Reading a nanobody interface, one substitution at a time

The surface that this binder covers is built from a helix, the loop that follows it, the start of a strand, part of a second helix and the last few residues of the chain. It belongs to a DUF2622 domain-containing protein from Enterobacterales. The helix offers greasy and aromatic side chains with lysine among them; the loop and the chain's end are rich in positive charge. The binder is a nanobody, whose three variable loops (CDR1, CDR2 and CDR3) do most of the touching. Every structure here is a model, and every effect on binding comes from a structure predictor's scoring of the interface, not from a laboratory measurement.

Target sequence: MNMPTYLARVELYNAEPEDYEGLHKYMLSLGFRRTIPHGDGSYNQLPDGTYVSEKGGDIYQIRSQISDYADRLSRYRASVFVCEFSQCAWYLYPAKTR
Starting nanobody sequence: EVQLVESGGGLVQPGGSLRLSCAASGVISSDDAMGWFRQAPGKGREFVATHVWLDGKVRTNYADSVKGRFTISRDNAGNSVYLQMNSLRAEDTAVYYCLFLRLRSSGTDDFEEYWGQGTQVTVSS

Predicted structure:
Amino acid sequence: MNMPTYLARVELYNAEPEDYEGLHKYMLSLGFRRTIPHGDGSYNQLPDGTYVSEKGGDIYQIRSQISDYADRLSRYRASVFVCEFSQCAWYLYPAKTR
Amino acid sequence: EVQLVESGGGLVQPGGSLRLSCAASGVISSDDAMGWFRQAPGKGREFVATHVWLDGKVRTNYADSVKGRFTISRDNAGNSVYLQMNSLRAEDTAVYYCLFLRLRSSGTDDFEEYWGQGTQVTVSS
């Protein structure tokens, strides 16, 4: 059984660059990365505020965990969208992965 | 540039323990994030554990499958992150990769991901 793959899209309101830096670190701490694998083994960078994670967990709890932190960074409650997906298609620029 | 070298993998019986090390070379900051991911044959790189300095404190997080059994830690003086793995199970068999995430200033190129070459952990009778 493959682990679920979650996509999270987070929008902060009236946030500064350092708030986004904090968001990225927090999302990584939950296992969410800003890159997605290409079929050739390399990685591509997801659009701003977009994260993907292959992990277990309850989707409602994941959304809540993200909101708990994101809301502290955002002037208004952050917009947080989480979905599980099995198929995706994209055109994205290469990530800096070493 | 940053280079990561994982070590400490090997063959171990179920219920055993291993301690993985990841040594980073080059210039790193305590603000940079580090973590462990693992990959079994035919699967993606699954989240295992992270160690992040954020908001003046260390945050550690674990995949549900390893909570209570694995502990991540980082050497404050430098360049190493560790994964203590206890009560190992067959499903823990994988190549374990160290991740180092360097955050950059805002713009189109706002982070770099560095991965090690991986260390094999095999849990088998």

Residues are numbered sequentially along each chain, not by an antibody scheme. In the starting model, CDR2 lies against the target's helix around K25, L28 and S29 and reaches Y69 on the second helix. CDR3 spans the target's R33, R34 and T35 and its tail, K96 to R98. Each design below is compared with the baseline, the best design so far, which at the outset is the starting nanobody.

Problem: V52 sits in CDR2. What happens with V52->W, which puts a large aromatic ring in place of a small greasy side chain?

Solution: The design ranks far worse, and the baseline stays. V52 rests against the target's K25 and S29. With W52 the model cannot place the complex with any certainty, so there are no new contacts to read. The likely reason is size: W is much bulkier than the V that fits here.

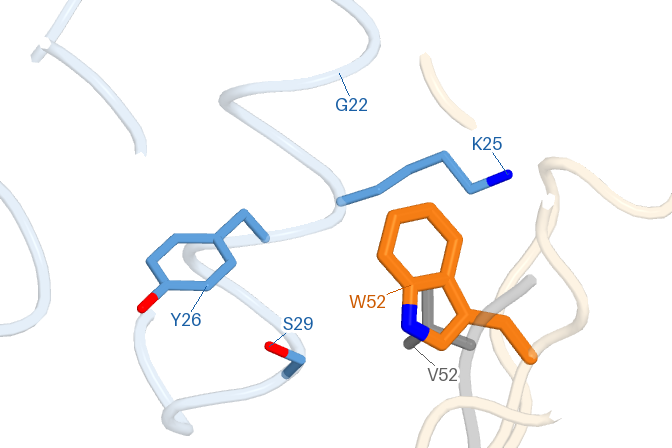
Close-up of V52->W laid onto the baseline's pose, with the old side chain in gray, the new one in orange and the target's G22, K25, Y26 and S29 in blue. In every panel, a dashed line is a polar contact in that particular model; the text follows the consensus of the predictions, so the two can differ.

Problem: E113 is in CDR3. What does E113->D do, keeping the charge on a shorter side chain?

Solution: Computed binding stays about level, so the baseline is kept. E113 forms a salt bridge with the target's R33, hydrogen-bonds to T35, touches T35 and T97, and pairs through its backbone with K96 and R98. D113 keeps the salt bridge, the T35 hydrogen bond, the T97 contact and the R98 pairing. The binder's F111 loses its contacts with R34, T35 and Q45. Keeping the negative charge probably helps offset these losses.

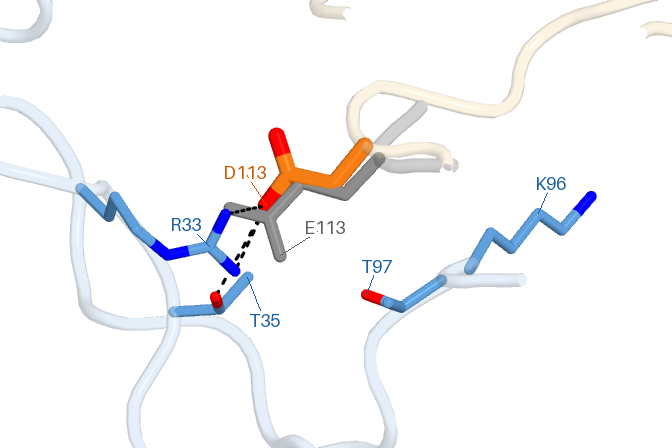
Close-up of E113->D with the target's R33, T35, K96 and T97.

Problem: At the same position, how does E113->N fare, with a polar side chain that carries no charge?

Solution: It is expected to be a much weaker binder, and the baseline is unchanged. N113 has only faint contact with the target's T35, K96 and T97; the salt bridge to R33 and the backbone pairing are gone. Nearby, F111 lets go of T35 and Q45, and E112 of K96. N is close to D in size, so the missing charge is the likeliest cause.

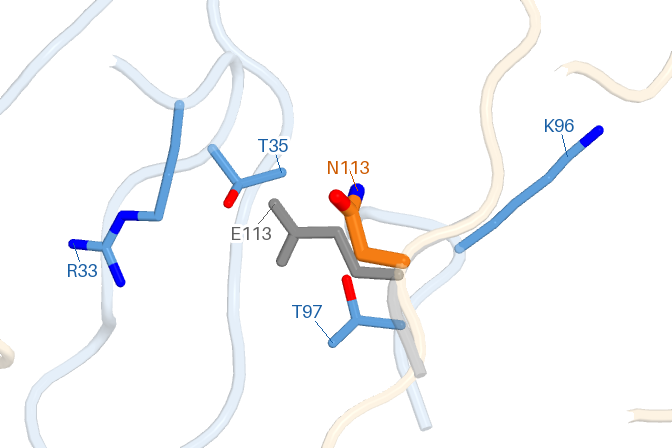
Close-up of E113->N with the target's R33, T35, K96 and T97.

Problem: What if position 113 turns greasy, with E113->L?

Solution: The modelled interface deteriorates badly, and the baseline remains. The predictor finds no pose it trusts, so what L113 would touch is unknown. What is clear is that L cannot form the salt bridge that E113 makes with the target's R33, which probably contributes.

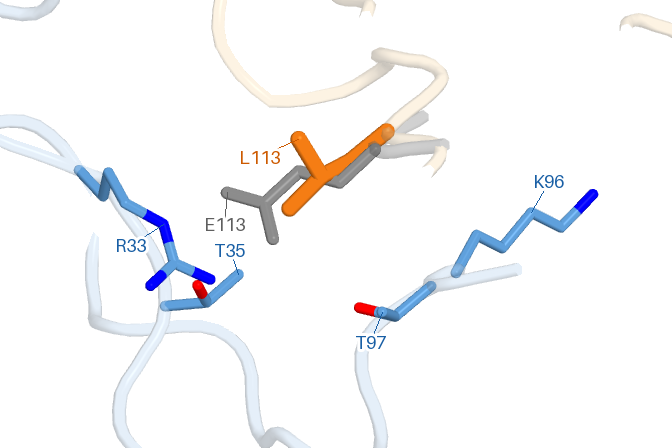
Close-up of E113->L laid onto the baseline's pose, with the target's R33, T35, K96 and T97.

Problem: L103, also in CDR3, faces the target's helix. Does L103->F, a larger and aromatic side chain, change the ranking?

Solution: Hardly: the design scores about the same, and the baseline is kept. L103 touches the target's E21 and K25; F103 touches both and adds H24. The binder's F37 also gains L28, while V52 loses S29 and E113 loses T97. The extra reach of the ring is perhaps cancelled by those losses.

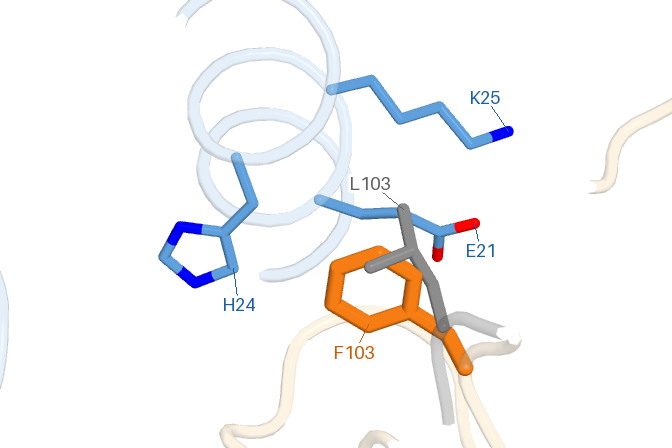
Close-up of L103->F with the target's E21, H24 and K25.

Problem: F111 is a CDR3 aromatic lying against the target's R34, T35 and Q45. What does F111->E do?

Solution: Computed binding goes up, and this design becomes the new baseline. E111 gives up T35 and Q45 but stays against R34 and forms a salt bridge with it. The binder's F47 also gains contact with the target's K55. The gain plausibly comes from setting a negative charge beside a positive one.

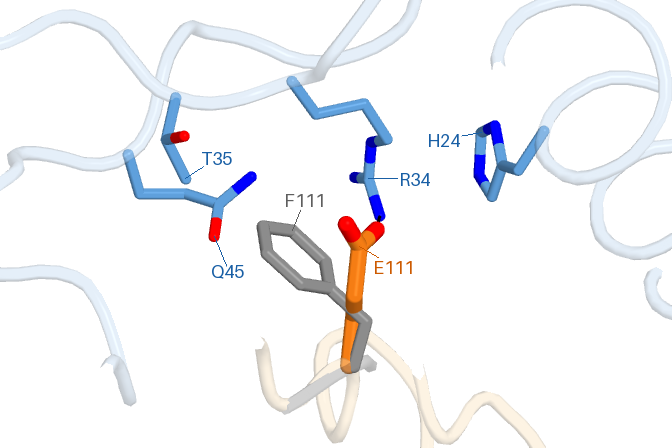
Close-up of F111->E with the target's H24, R34, T35 and Q45.

Problem: With E111 now in place, Y114 is the next CDR3 residue to vary. How does Y114->D rank?

Solution: It ranks worse, so the baseline holds. Y114 lies against the target's R98, whereas D114 has no lasting contact with the target. Elsewhere the binder's R59 gains Y26 and N61 gains a hydrogen bond to S29, without making up the difference. D has the charge to suit R98, yet it is much smaller than Y, and the lost aromatic surface probably matters more.

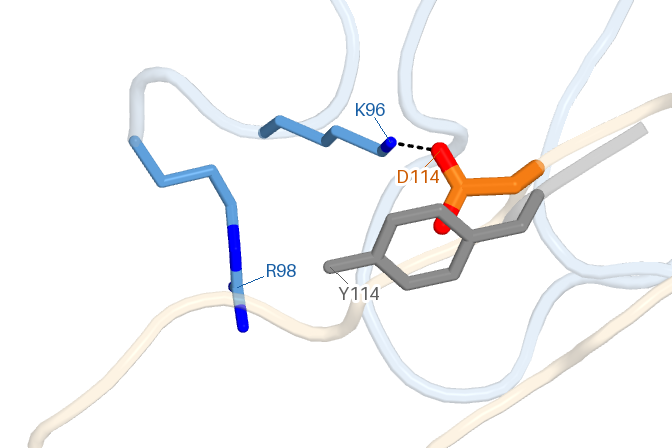
Close-up of Y114->D with the target's K96 and R98.

Problem: L54 in CDR2 meets both of the target's helices. What becomes of the interface with L54->I, the same atoms in a different branching?

Solution: The design scores far below the baseline, which stays. L54 touches the target's G22, K25, Y26 and Y69; I54 keeps all but G22. The binder's F47 also loses K55. The change in side-chain shape may be to blame, but these modest losses do not fully explain so large a drop.

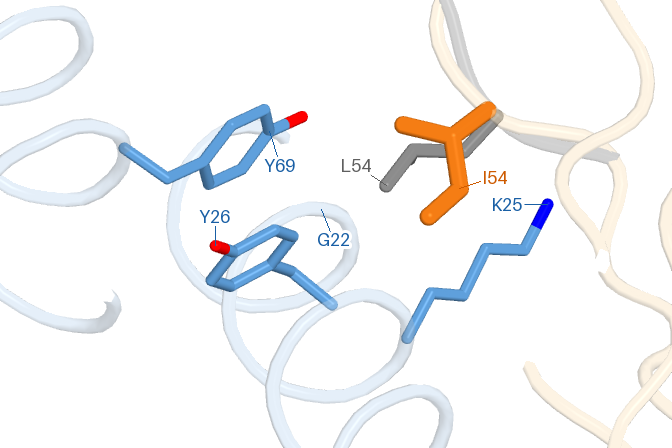
Close-up of L54->I with the target's G22, K25, Y26 and Y69.

Problem: D31 is in CDR1. What follows from D31->L, which trades a charged side chain for a greasy one?

Solution: This is predicted to be a weaker binder, and the baseline is retained. The backbone of D31 hydrogen-bonds to the target's K25; L31 makes no lasting contact. The neighboring D32 takes up K25 instead, with a salt bridge, while T50 loses L28. The new salt bridge evidently does not compensate in the scoring, though the contacts do not show why.

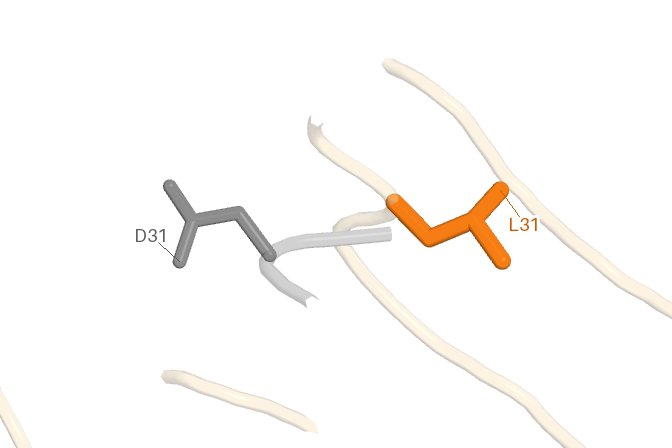
Close-up of D31->L, the old binder laid onto the new pose, with no target residue close enough to be drawn.

Problem: E113->L has been seen on the starting nanobody. How does it do on the baseline that carries E111?

Solution: It again ranks far worse, and the baseline does not move. This time the pose can be read. L113 touches the target's T35 and keeps the backbone pairing with K96 and R98, but the salt bridge to R33 and the hydrogen bond to T35 are missing. The binder's F47, T50 and E112 also lose K55, L28 and K96 respectively. Backbone pairing alone seems not to be enough without the charged side chain.

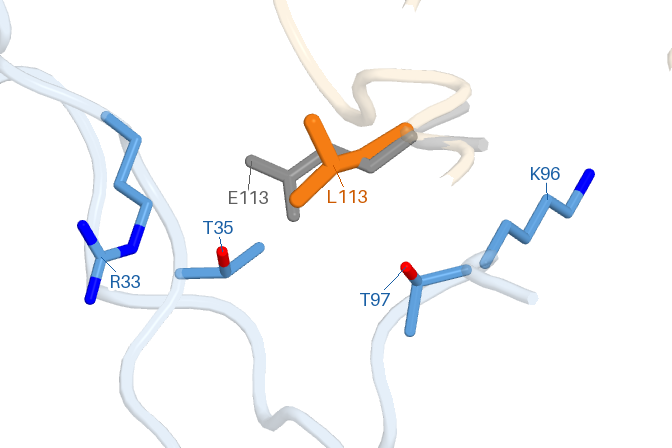
Close-up of E113->L on the baseline carrying E111, with the target's R33, T35, K96 and T97.

Problem: W has been tried at position 52. What about V52->T, which is close to V in size but polar?

Solution: The modelled interface is again much poorer, and the baseline stands. V52 rests on the target's K25 and S29; T52 keeps only a faint touch on S29. The binder's F37 gains L28, but F47 loses its backbone pairing with E54. As size hardly changes, the added polarity is the likelier problem.

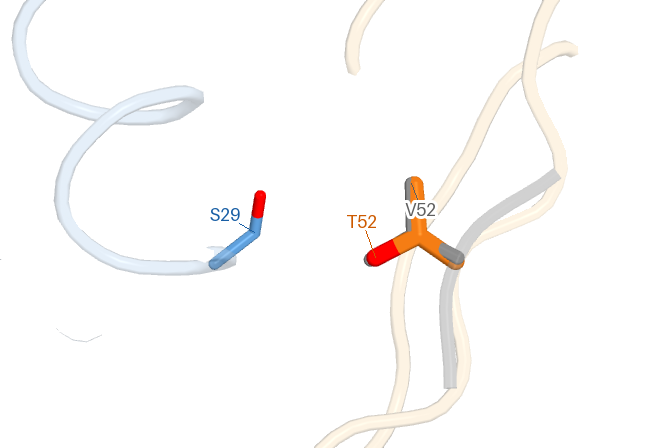
Close-up of V52->T, the old binder laid onto the new pose, with the target's S29.

Problem: T50 is another CDR2 residue facing the helix. What does T50->D bring, with a negative charge at that spot?

Solution: Computed binding goes down sharply, and the baseline is kept. T50 touches the target's L28 and S29, and its side chain hydrogen-bonds to the backbone of S29. With D50 the predictor no longer settles on a reliable pose. A charge next to greasy L28 is probably unwelcome.

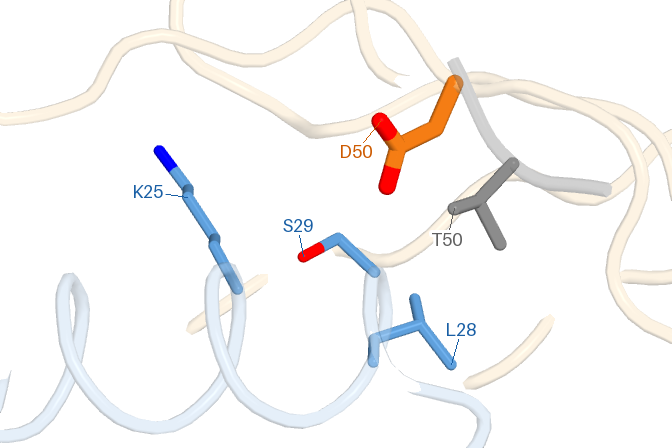
Close-up of T50->D with the target's K25, L28 and S29.

Problem: D55, at the far end of the CDR2 contacts, meets the target's Y69. How does D55->H compare?

Solution: It falls far below the baseline, which is unchanged. D55 lies against Y69 and hydrogen-bonds to it. For H55 the modelled pose is too uncertain to interpret. H is larger and lacks the full negative charge of D; either difference could matter, and this design cannot separate them.

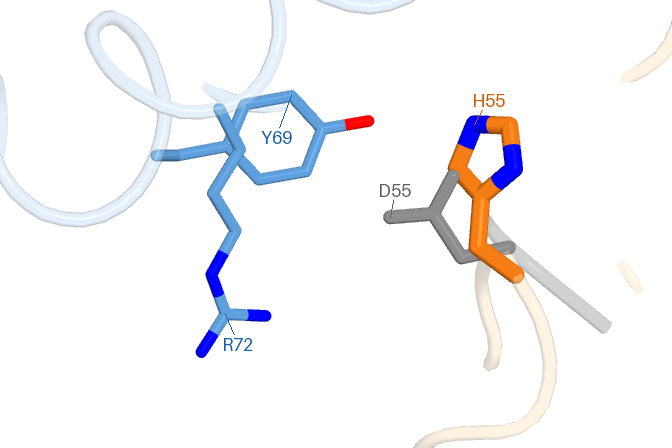
Close-up of D55->H with the target's Y69 and R72.

Problem: E112 sits in CDR3 beside the target's tail. What is the effect of E112->W, a charge exchanged for a broad aromatic ring?

Solution: The design is expected to be a stronger binder and becomes the new baseline, now carrying both E111 and W112. In the previous baseline E112 touches only K96 of the target; W112 spreads over K96, T97 and R98. The larger aromatic surface probably accounts for the improvement.

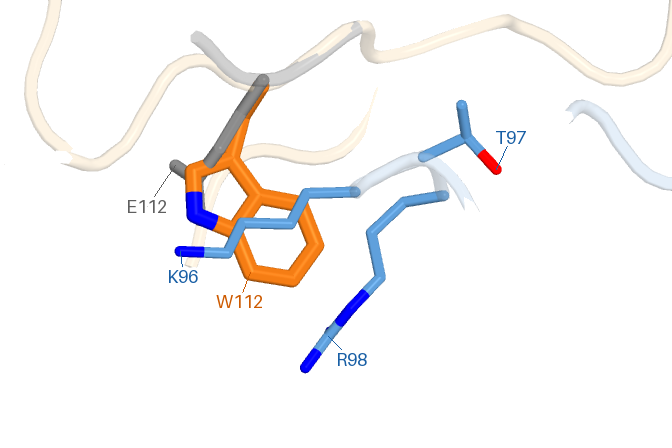
Close-up of E112->W with the target's K96, T97 and R98.

Problem: L101 in CDR3 touches the target's L28. Does L101->I, another greasy side chain of equal size, serve as well?

Solution: No, it ranks far worse, and the baseline remains. I101 still touches L28, so the change shows elsewhere. The binder's R59 gains S29 and N61 gains L30, but K43 loses its hydrogen bond to the backbone of M1, E46 loses M3 and F47 loses L30. Why this substitution should disturb those framework residues is not clear from the contacts.

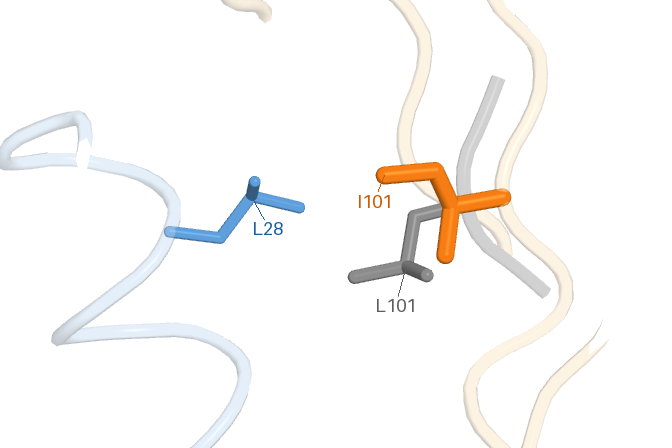
Close-up of L101->I with the target's L28.

Problem: Position 103 has already been tried with F. What does L103->M do, with a long, flexible greasy side chain?

Solution: The score is close to level, and the baseline is kept. In this baseline L103 touches the target's K25; M103 touches K25 and E21. M is nonpolar and similar in size to L, which probably explains the small effect.

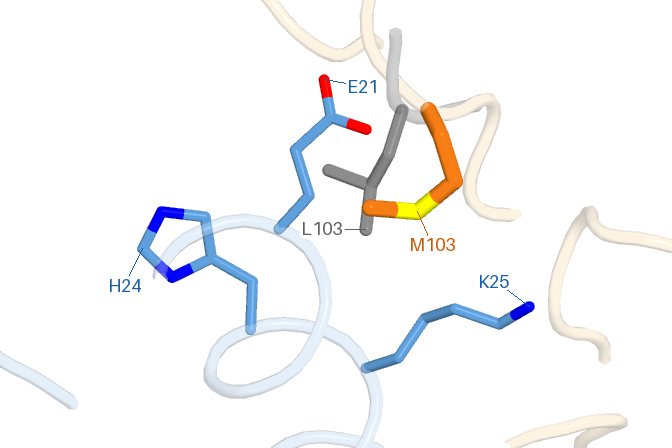
Close-up of L103->M with the target's E21, H24 and K25.

Problem: E111 came in with an earlier substitution. What happens if its charge is reversed, with E111->K?

Solution: This design is predicted to bind far more weakly, and the baseline holds. The whole pose shifts. K111 leaves the target's R34 and touches K96 instead, W112 loses K96 and T97, and F47 loses K55. D55 does gain a salt bridge with R72. Placing a positive charge in such a positive region is the probable fault.

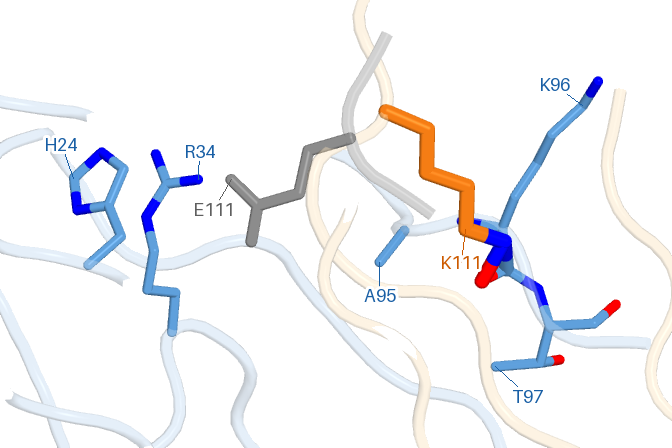
Close-up of E111->K with the target's H24, R34, A95, K96 and T97.

Problem: What if position 111 has no side chain at all, as in E111->G?

Solution: It ranks worse than the baseline, which stays, though the fall is smaller than with K111. G111 has only a slight touch on the target's K96, and both the contact and the salt bridge with R34 disappear. Losing that charge pairing is the likely cost.

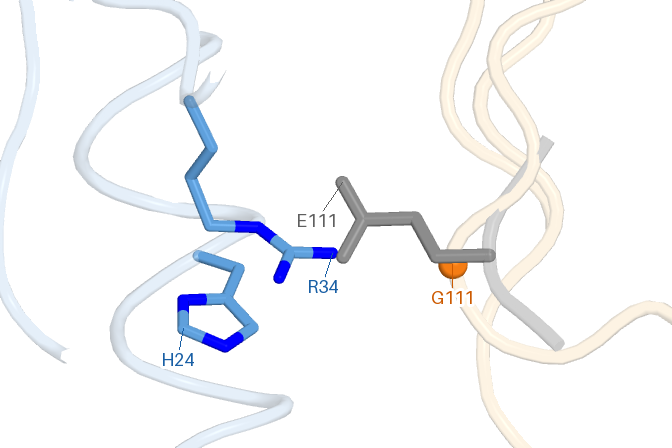
Close-up of E111->G with the target's H24 and R34.

Problem: Can E113->H, an aromatic ring that is still able to hydrogen-bond, stand in for the glutamate?

Solution: It scores far below the baseline, which is retained. The pose shifts. H113 keeps a hydrogen bond to the target's T35, touches T35 and Y43, and bonds through its backbone to K96 and T97, but it loses the salt bridge to R33 and the pairing with R98. W115 gains Y43, while K43, E46 and F47 lose M1, M3 and L30. Hydrogen bonding at T35 does not seem to replace the negative charge.

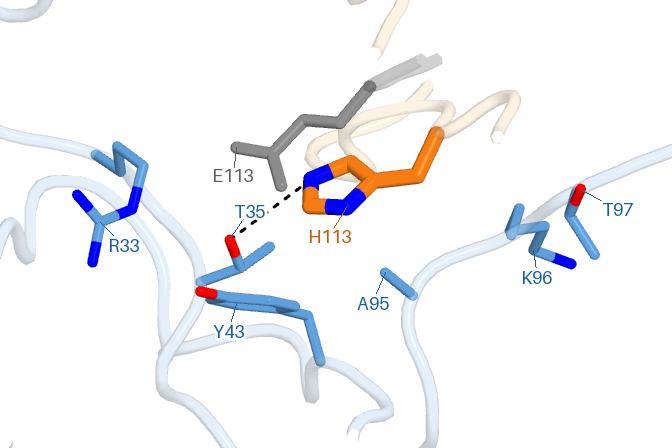
Close-up of E113->H with the target's R33, T35, Y43, A95, K96 and T97.

The overall best is therefore the starting nanobody with F111->E + E112->W. It is predicted to bind far better than the start, and its modelled interface is a confident one.

Final nanobody sequence: EVQLVESGGGLVQPGGSLRLSCAASGVISSDDAMGWFRQAPGKGREFVATHVWLDGKVRTNYADSVKGRFTISRDNAGNSVYLQMNSLRAEDTAVYYCLFLRLRSSGTDDEWEYWGQGTQVTVSS

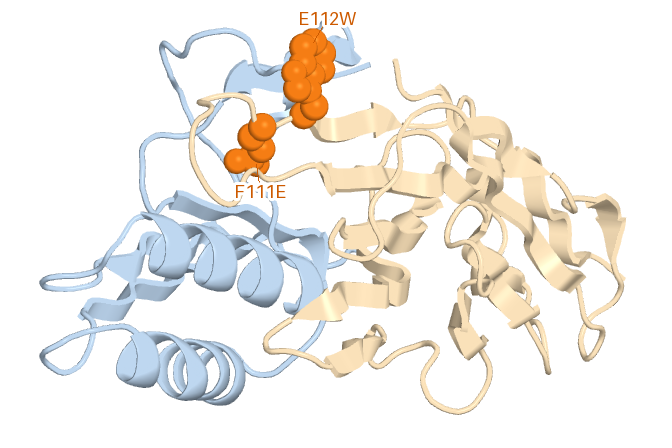
The whole final complex, with the target in pale blue, the binder in pale orange and the side chains that differ from the start as orange spheres.

What does this target want from a binder? The predictions favor meeting its positive loop and tail with well-placed negative charge. At position 113, E is best supported and D comes out about level, while N, L and H all fall far behind; the salt bridge to the target's R33 is what E and D share. At position 111, E beats F, G and K, with K the poorest, which fits a partner for R34.

Charge is not the answer everywhere along the tail. At position 112, W ranks above E, and at 114, Y ranks above D, so the predictions favor broad aromatic side chains against K96, T97 and R98.

Against the helices, the demands are tighter. Position 52 favors a small, greasy V over bulky W or polar T. Positions 54 and 101 favor L over I, although the contacts do not fully say why. T at 50 and D at 55 each rank far above the one alternative tried, so both are best left alone. D31 is also preferred to L, by a smaller margin. Position 103 is forgiving: L, F and M score about alike, which makes it a reasonable place to vary a greasy side chain for other purposes.

The things to avoid, then, are positive charge at 111, loss of negative charge at 113, and changes of size or polarity in the CDR2 residues that face the helix. These are lessons about modelled complexes, and whether any of these designs binds in reality is still unknown.